Nanobody variants against a bacterial OB-fold protein

A site made mostly of beta strands poses a mixed chemical problem: polar backbone groups, nonpolar side chains and flexible lysines lie close together, and a binder has to accommodate them all. Here that site belongs to a bacterial OB-fold nucleic acid binding domain-containing protein, and the binder is a nanobody of 122 residues. Every structure and outcome below is a computed view of the interface, with no laboratory measurement behind it.

Target sequence: MALAACVILWTIPAIAHHSFAAEFDANKPVTMKGFVTKVEWTNPHVWFYINVKNQDGTTSNWGFEMGPPHGLQARGWKRETMKLGDEVIVAGTLAKNGSNRGNARTVTMASTGQKLGAGSSEAETP

Starting nanobody: EVQLVESGGGLVQPGRSLTLSCAASGFTISSYALGWYRQAPGKQRELVAAILNSVTAYADSVKGRFTISRDNAKNSIYLQMNSLRPEDTALYYCALGKGNIIRLTEKFFDYWGQGTQVTVSS

Modelled complex:
């Protein structure tokens, strides 16, 4: 008896690339404070995620796009600059689609007051 | 009971300066988003300035002229208004928000004071 094996290939890792101009609205500035839950130090954009307290006392998780690792390192970032559990203040712009996502322009470390430029190449345009 | 009491408004000539104060009672301001709103006659209320921890945000119309600050020891926030213009004439409100999100184009504050009038005219 020969058993026909069905191969299920559904563990494909997805690498998402986001169009900068299609995703974020420069007319929707935001500032928020939260605790880092994840950092994705990858190309073409670094992503980080924070837990943020809402007005009603509940917590929302927010994802922020930054520039590429090379550009961030030129601005003083290292992979270790932002660690899980760090409290940060993010200034940036919201996603156009109303999701809990934004593009970070600057990140301030709450413990030290250190402010670092985070913008992607799109954030450098006037 | 949470109370926000604004002071420091008045009548001033264009180009002059004023400092607004907001004294808070019934809570400690250090953990909260704090802001200043203004409302001119016949216009909608707009957010002027906000502060969250050490980070400040300003409406474009006041950027470079107004400075928000806070003094945790006095449980107070301030708005330094320089180079005042007639279009800055409004009732100015202090505001407090329990959340850690500030959107200048949307309301995120839970409590307001009674307001202090600023009138800029020759």
């Amino acid at each position: 008896m020969a058993l026909a094996a069905c191969v299920i290939l559904w563990t494909i890792p997805a690498i998402a690339h986001h169009s900068f101009a299609a995703e974020f609205d420069a007319n929707k500035p935001v500032t928020m404070k939260g605790f880092v839950t994840k950092v994705e130090w990858t190309n073409p954009h670094v992503w980080f995620y924070i837990n943020v307290k809402n007005q009603d006392g509940t917590t929302s998780n927010w994802g922020f796009e930054m520039g590429p690792p090379h550009g961030l390192q030129a601005r003083g970032w290292k992979r270790e600059t932002m660690k899980l559990g760090d409290e940060v203040i993010v200034a940036g712009t919201l996603a156009k689609n109303g999701s809990n996502r934004g593009n970070a322009r600057t990140v301030t470390m709450a413990s030290t007051g250190q402010k670092l430029g985070a913008g992607s190449s799109e954030a450098e345009t006037p | 009971e949470v109370q926000l009491v604004e002071s420091g408004g008045g009548l001033v000539q264009p180009g002059r300066s004023l400092t607004l104060s907001c004294a808070a009672s019934g809570f400690t301001i250090s953990s909260y988003a704090l802001g200043w709103y203004r409302q001119a006659p016949g216009k909608q209320r707009e957010l002027v300035a906000a502060i969250l921890n050490s980070v400040t945000a300003y409406a474009d119309s006041v950027k470079g002229r107004f400075t928000i600050s806070r003094d945790n020891a006095k449980n107070s926030i301030y708005l330094q208004m320089n180079s005042l213009r007639p279009e800055d004439t409004a009732l100015y409100y202090c505001a407090l928000g329990k959340g850690n999100i500030i959107r200048l184009t949307e309301k995120f504050f839970d409590y307001w004071g009674q307001g202090t009038q600023v009138t800029v005219s020759s």

Numbering is sequential along each chain and follows no antibody scheme. In the starting design, the binder's CDR2 residues Leu52, Asn53 and Val55 cover a patch formed by target Thr31, Met32, Lys33, Ile89 and Thr108. In CDR3, Asn100 and Ile102 pair their backbones with the target's strands, Ile101 sits among nonpolar side chains, Arg103 rests on target Leu94, and Phe108 and Asp110 reach Gln55 in a target loop. Each mutant is made from the best design so far.

Changing leucine 52 to arginine in CDR2 makes predicted binding deteriorate sharply relative to the start. The leucine lies against target Thr31, Met32 and Lys33, whereas the mutant cannot be placed reliably. A long, positive side chain probably suits neither this partly nonpolar patch nor its lysine.

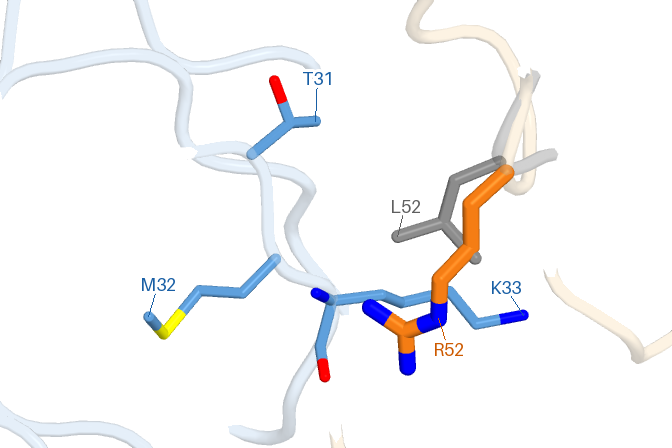
Leucine 52 (gray) to arginine (orange), overlaid on the earlier design's pose, with target Thr31, Met32 and Lys33 in blue. These views use one predicted model apiece and draw its polar contacts as dashes; a bond that most other predictions lack is treated as absent in the text.

With isoleucine 102 changed to phenylalanine in CDR3, the nanobody is expected to bind worse. Ile102 hydrogen bonds backbone to backbone with target Thr31 and also rests against it. The mutant's position on the target is uncertain, perhaps because the ring is too bulky for such a close approach.

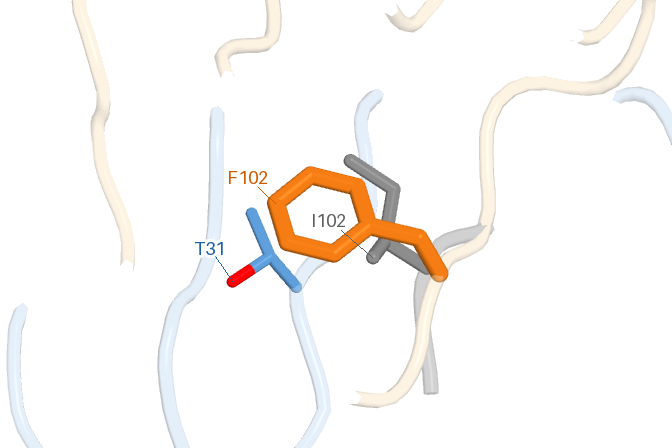
Isoleucine 102 to phenylalanine, beside target Thr31.

The asparagine 100 to lysine mutant is modelled as a severely compromised binder. The backbone of Asn100, in CDR3, bonds to those of target Lys33 and Lys53, and the residue leans on Lys33. No dependable arrangement emerges with lysine, whose extra length or charge may disturb this pairing. The starting design remains the best so far.

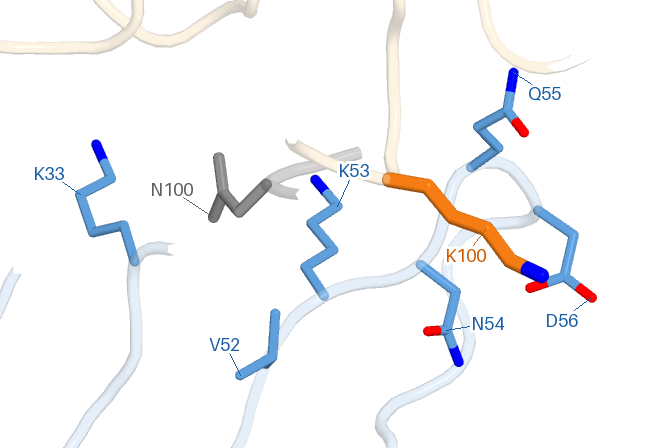
Asparagine 100 to lysine, overlaid on the earlier pose, with target Lys33 and Val52 through Asp56.

Changing phenylalanine 108 to aspartate in CDR3 improves predicted binding greatly, and the mutation is carried forward. Phe108 makes a hydrogen bond from its backbone to target Gln55, while Asp108 only grazes that residue, so the contacts do not explain the gain. A small acidic group may suit the loop's shape, or the lysine-bearing site, better than an aromatic ring.

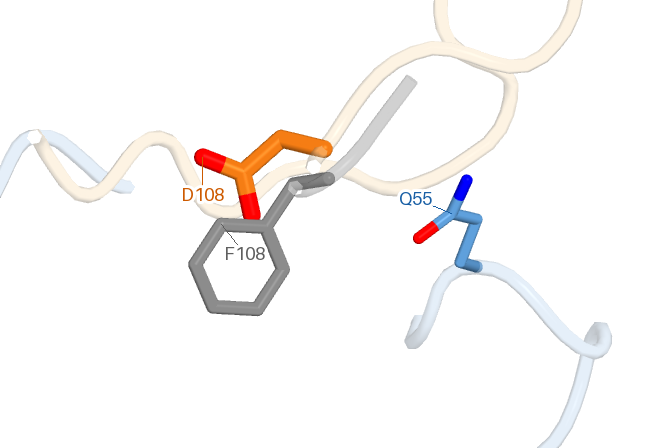
Phenylalanine 108 to aspartate, near target Gln55.

With tyrosine 32 to lysine in CDR1 and alanine 57 to valine in CDR2, the nanobody is predicted to bind better, and both mutations are kept. Binder position 32 has no lasting target contact before or after. Val57 settles against target Thr31, which alanine hardly reaches, and the backbone of binder Ser31 gains a hydrogen bond to target Lys33. Fuller packing is a plausible cause, but neither mutation is tested alone.

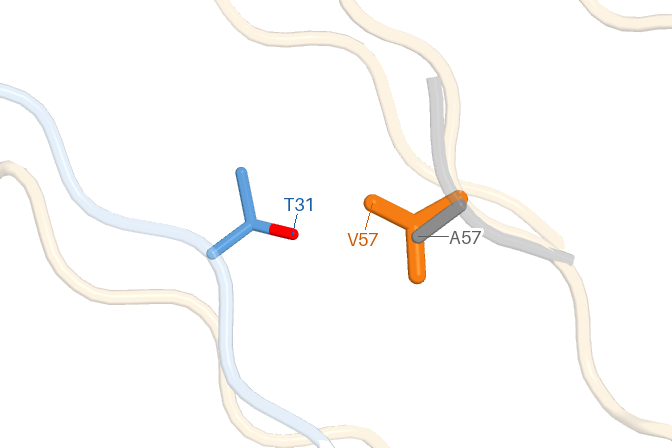
Alanine 57 to valine, beside target Thr31.

The isoleucine 101 to leucine mutant comes out as a much weaker predicted binder. In CDR3, Ile101 fits against a hydrophobic cluster of target Met32, Val52 and Trp62, and with leucine the complex is no longer well defined. The side chains are isomers, which suggests that the position of the branch matters to the fit or to the backbone shape.

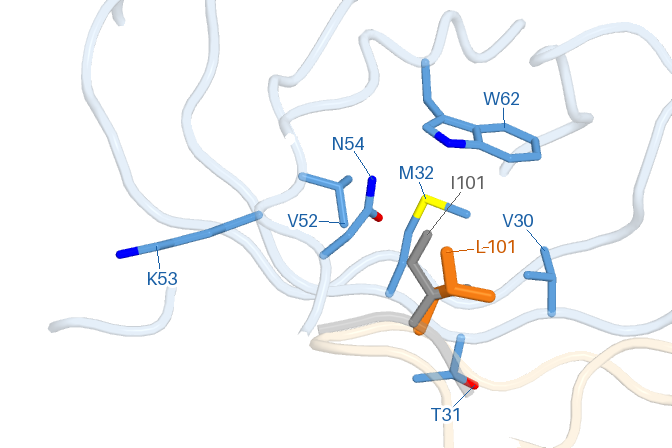
Isoleucine 101 to leucine, among target residues including Met32, Val52 and Trp62.

On changing asparagine 100 to glutamate, computed binding falls far below that of the best design so far. The backbone pairing with target Lys33 and Lys53 gives way to an uncertain placement, although an acid might seem a good partner for lysines. Since both charges fare badly here, side-chain length or backbone geometry is the likelier constraint.

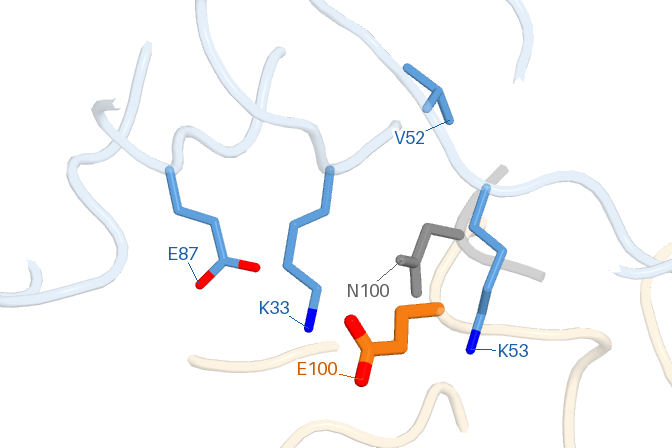
Asparagine 100 to glutamate, overlaid on the earlier pose, with target Lys33, Val52, Lys53 and Glu87.

With lysine 98 changed to aspartate in CDR3, the nanobody is expected to bind worse. The backbone of Lys98 hydrogen bonds to target Lys53, whereas Asp98 merely brushes Lys53 and Gln55. Binder Ser31 loses its bond to target Lys33, and binder Lys32 comes near the like charge of target Lys53. These shifts seem to outweigh new packing between binder Asn53 and target Lys33.

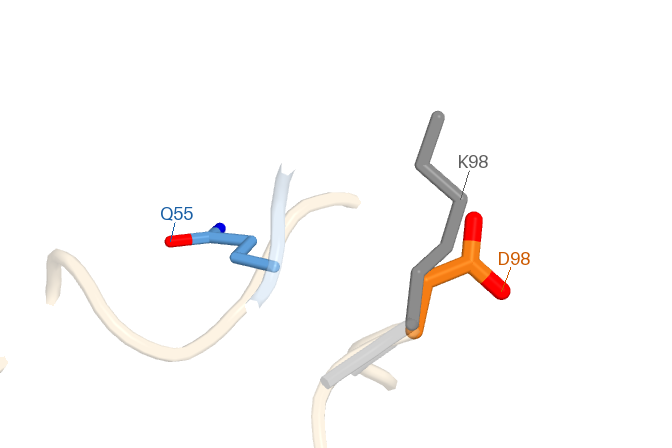
Lysine 98 to aspartate, near target Gln55.

The mutant combining asparagine 100 to tryptophan with isoleucine 102 to asparagine is modelled as a far poorer binder. The original residues pair CDR3 with the backbone of target Thr31, Lys33 and Lys53, and the mutant finds no convincing position. Either mutation could be responsible, since other replacements at each position also weaken predicted binding.

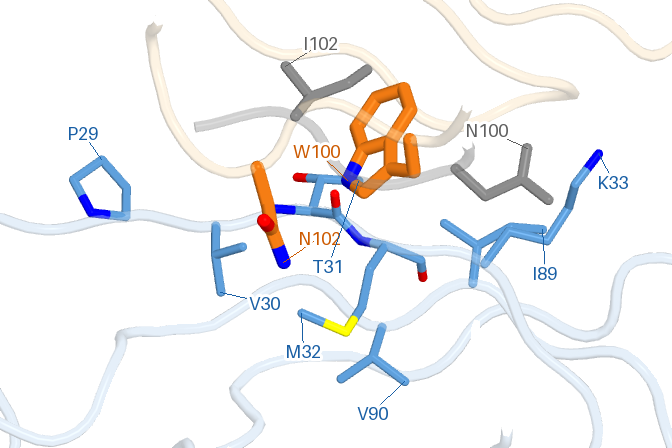
Asparagine 100 to tryptophan and isoleucine 102 to asparagine, overlaid on the earlier pose, with target Pro29 through Lys33, Ile89 and Val90.

Changing isoleucine 101 to alanine makes predicted binding drop steeply. The mutant has no settled place on the target, and a methyl group is presumably too small to replace isoleucine against target Met32, Val52 and Trp62. Together with the leucine result, this points to a need for both volume and shape.

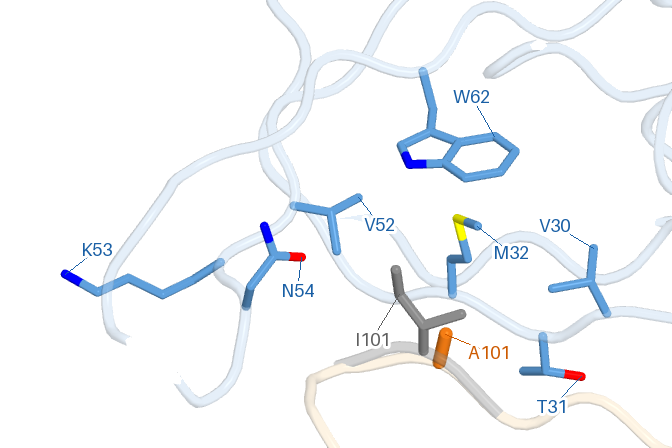
Isoleucine 101 to alanine, among target residues including Met32, Val52 and Trp62.

With serine 31 to tryptophan in CDR1 and phenylalanine 109 to glutamine in CDR3, the nanobody is predicted to bind far worse. Ser31 bonds through its backbone to target Lys33, and Phe109 only skims target Gln55; the mutant's contacts cannot be assigned with confidence. Tryptophan may crowd the interface, or the lost phenyl ring may support CDR3 from within, but the effects cannot be separated.

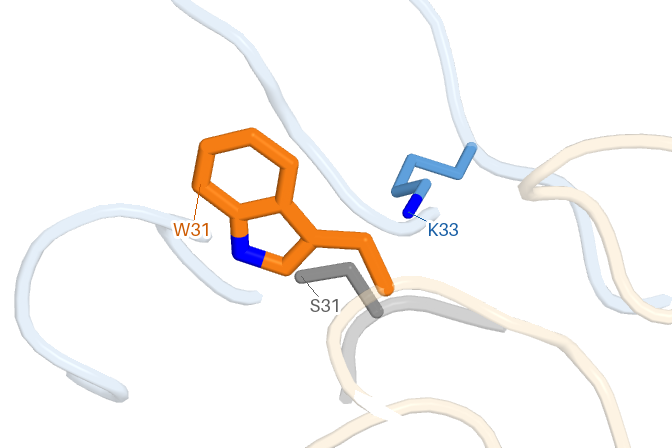
Serine 31 to tryptophan, overlaid on the earlier pose, with target Lys33.

The glycine 99 to leucine mutant is computed to be a much poorer binder. This CDR3 glycine lightly touches target Lys53, Asn54 and Gln55, and leucine makes firmer contact with Asn54. However, binder Asn100 now reaches the backbone of target Lys53 with its side chain instead of its own backbone, and binder Asp110 stops packing against Gln55. The added bulk appears to distort the neighbouring loop.

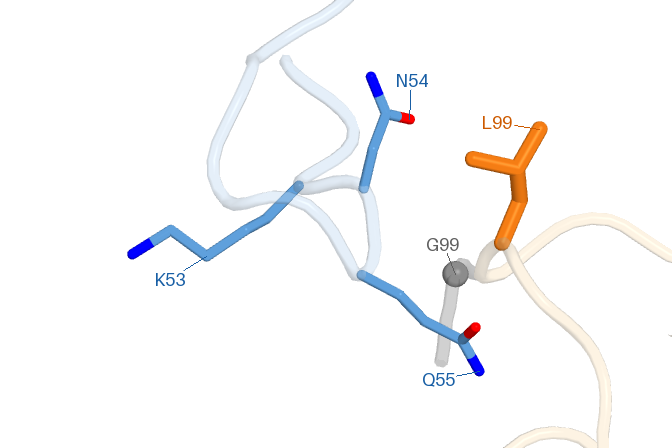
Glycine 99 to leucine, with target Lys53, Asn54 and Gln55.

Changing asparagine 100 to tyrosine together with phenylalanine 109 to threonine greatly weakens predicted binding. Before the change, Asn100 pairs with target Lys33 and Lys53 and Phe109 has a glancing contact with Gln55; afterwards no trustworthy complex emerges. This fits a poor tolerance for larger residues at position 100, though Thr109 may contribute.

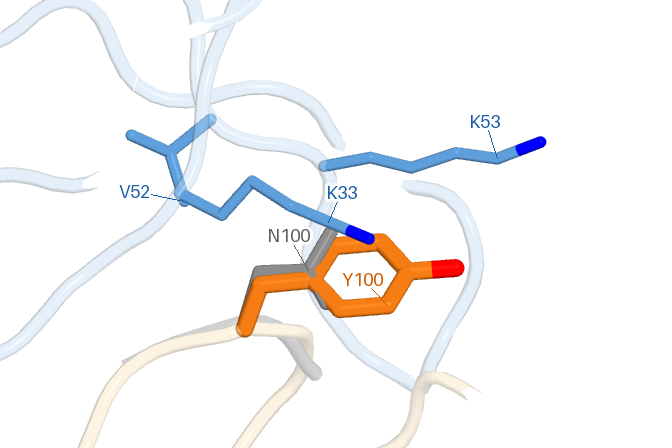
Asparagine 100 to tyrosine, with target Lys33, Val52 and Lys53.

With serine 54 to leucine in CDR2 and leucine 104 to methionine in CDR3, the nanobody is expected to bind about as well as before, and neither mutation is kept. Ser54 scarcely reaches target Thr108 and Gly113, while Leu54 lies against Thr108 and Ala110. Met104 rests on target Pro29 as leucine does. Binder Asn53 trades its hydrogen bond to target Lys33 for packing, so gains and losses may cancel.

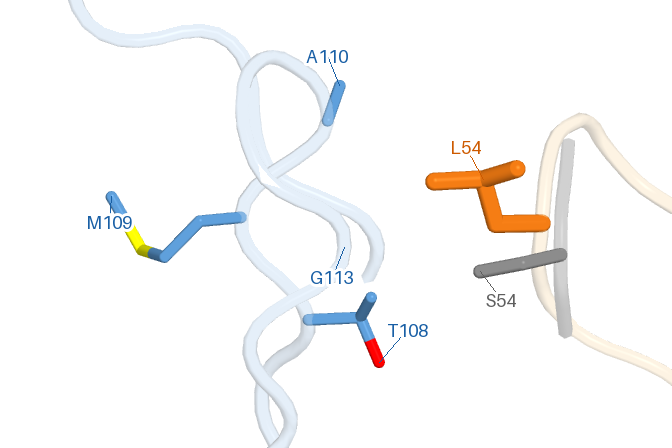
Serine 54 to leucine, with target Thr108, Met109, Ala110 and Gly113.

The mutant pairing asparagine 53 to aspartate in CDR2 with aspartate 110 to isoleucine in CDR3 is modelled as a badly compromised binder. Asp53 keeps the contact with target Ile89 and replaces a hydrogen bond to target Lys33 with a salt bridge, but also lies near the negative charge of target Glu87. Ile110 gives up aspartate's hydrogen bond and most of its contact with target Gln55, and binder Ile101 loses its packing against target Trp62. The salt bridge apparently cannot offset these costs, though the share of each mutation is unknown.

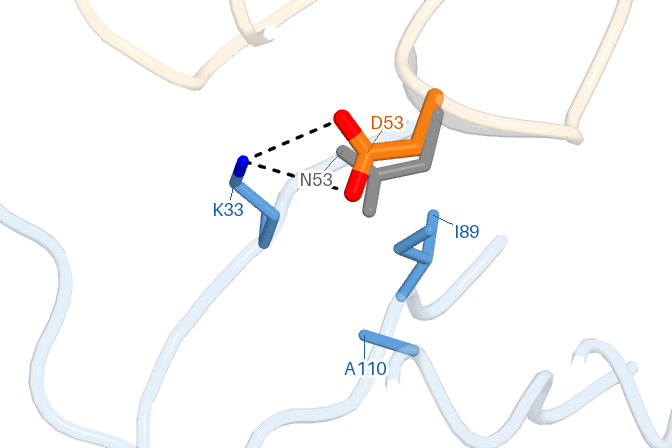
Asparagine 53 to aspartate, with target Lys33, Ile89 and Ala110.

Changing leucine 104 to lysine in CDR3 improves predicted binding, and this mutant becomes the best design so far. Both residues rest on target Pro29, as methionine does, so the contacts offer no clear explanation. Lysine's hydrocarbon stem may preserve the packing while its charged tip sits more comfortably in water.

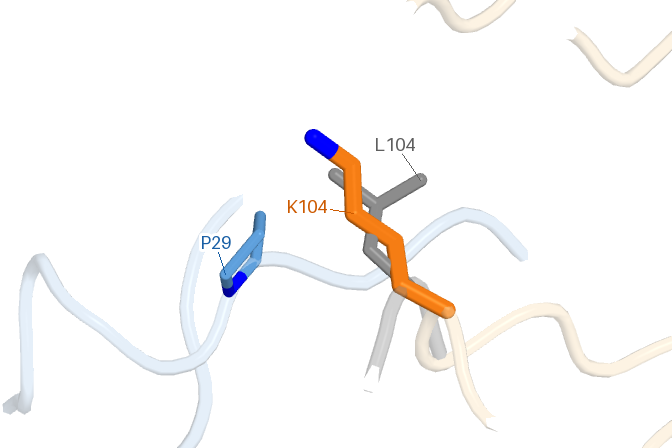
Leucine 104 to lysine, beside target Pro29.

With lysine 107 changed to arginine in CDR3, predicted binding is about the same, and lysine is retained. Either residue hydrogen bonds to target Gln55 through its backbone, a contact that an exchange of long, positive side chains would plausibly leave alone.

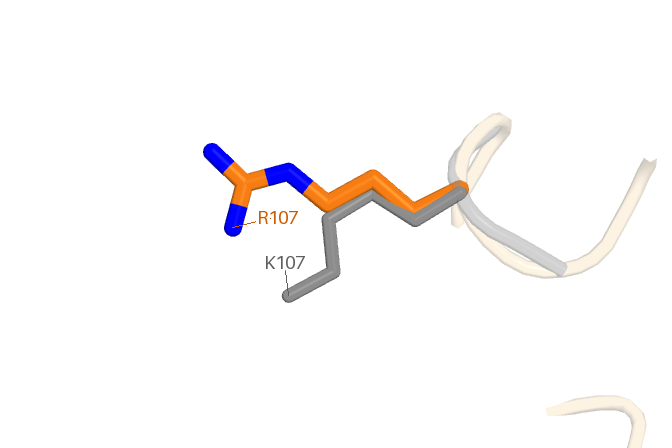
Lysine 107 to arginine, with no target residue close enough to be drawn.

The mutant carrying asparagine 53 to tyrosine and valine 57 to tyrosine is computed to be a far weaker binder. Asn53 bonds to target Lys33 and lies against Ile89, while Val57 covers target Thr31. With the tyrosines, the nanobody's placement becomes unreliable. One or both rings may be too large for the space between CDR2 and the target.

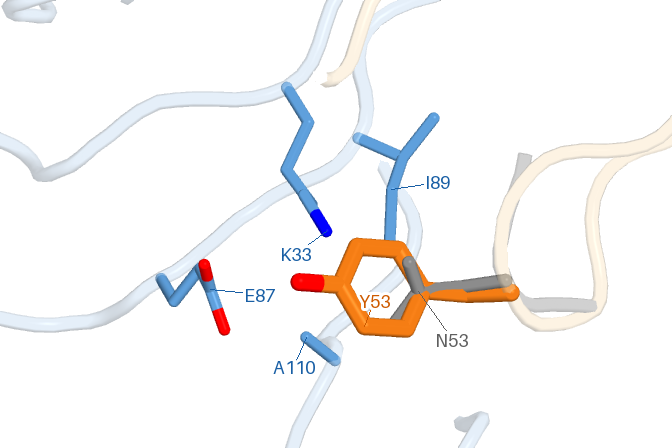
Asparagine 53 to tyrosine, overlaid on the earlier pose, with target Lys33, Glu87, Ile89 and Ala110.

The best design overall carries tyrosine 32 to lysine, alanine 57 to valine, leucine 104 to lysine and phenylalanine 108 to aspartate. It is predicted to bind far better than the start, and its interface is modelled with confidence.

Final nanobody: EVQLVESGGGLVQPGRSLTLSCAASGFTISSKALGWYRQAPGKQRELVAAILNSVTVYADSVKGRFTISRDNAKNSIYLQMNSLRPEDTALYYCALGKGNIIRKTEKDFDYWGQGTQVTVSS

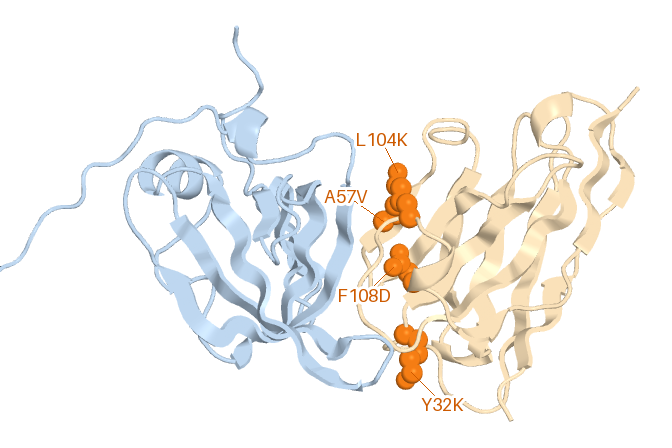
The whole final complex, with the target in pale blue, the binder in pale orange and the side chains that differ from the start as orange spheres.

Against this target, the predictions favor a CDR3 that pairs its backbone with target Thr31, Lys33 and Lys53. They prefer glycine at binder position 99, the compact, neutral asparagine at 100, and beta-branched isoleucines at 101 and 102, with Ile101 lying against target Met32 and Val52. Further along, the long, positive Arg103 covers target Val30 and Leu94, and lysine is preferred to leucine at 104, over target Pro29. Target Gln55 takes hydrogen bonds from the side chain of binder Asp110 and the backbones of Lys107 and Asp108. Arginine serves equally at 107, while aspartate is strongly preferred to phenylalanine at 108.

In CDR2 the predictions favor side chains of modest size: Leu52 against target Met32 and Lys33, a polar Asn53 bonding to Lys33, Val55 on target Ile89 and Thr108, and Val57 on target Thr31, although Val57 is supported only in combination with binder Lys32. They disfavor arginine at 52, aspartate at 98, larger residues at 99, 100 or 102, a smaller or differently branched residue at 101, and tyrosines at 53 and 57 together. An added contact or salt bridge is not expected to help when it comes at the expense of the backbone pairing, the packing of Ile101 or the hold on target Gln55.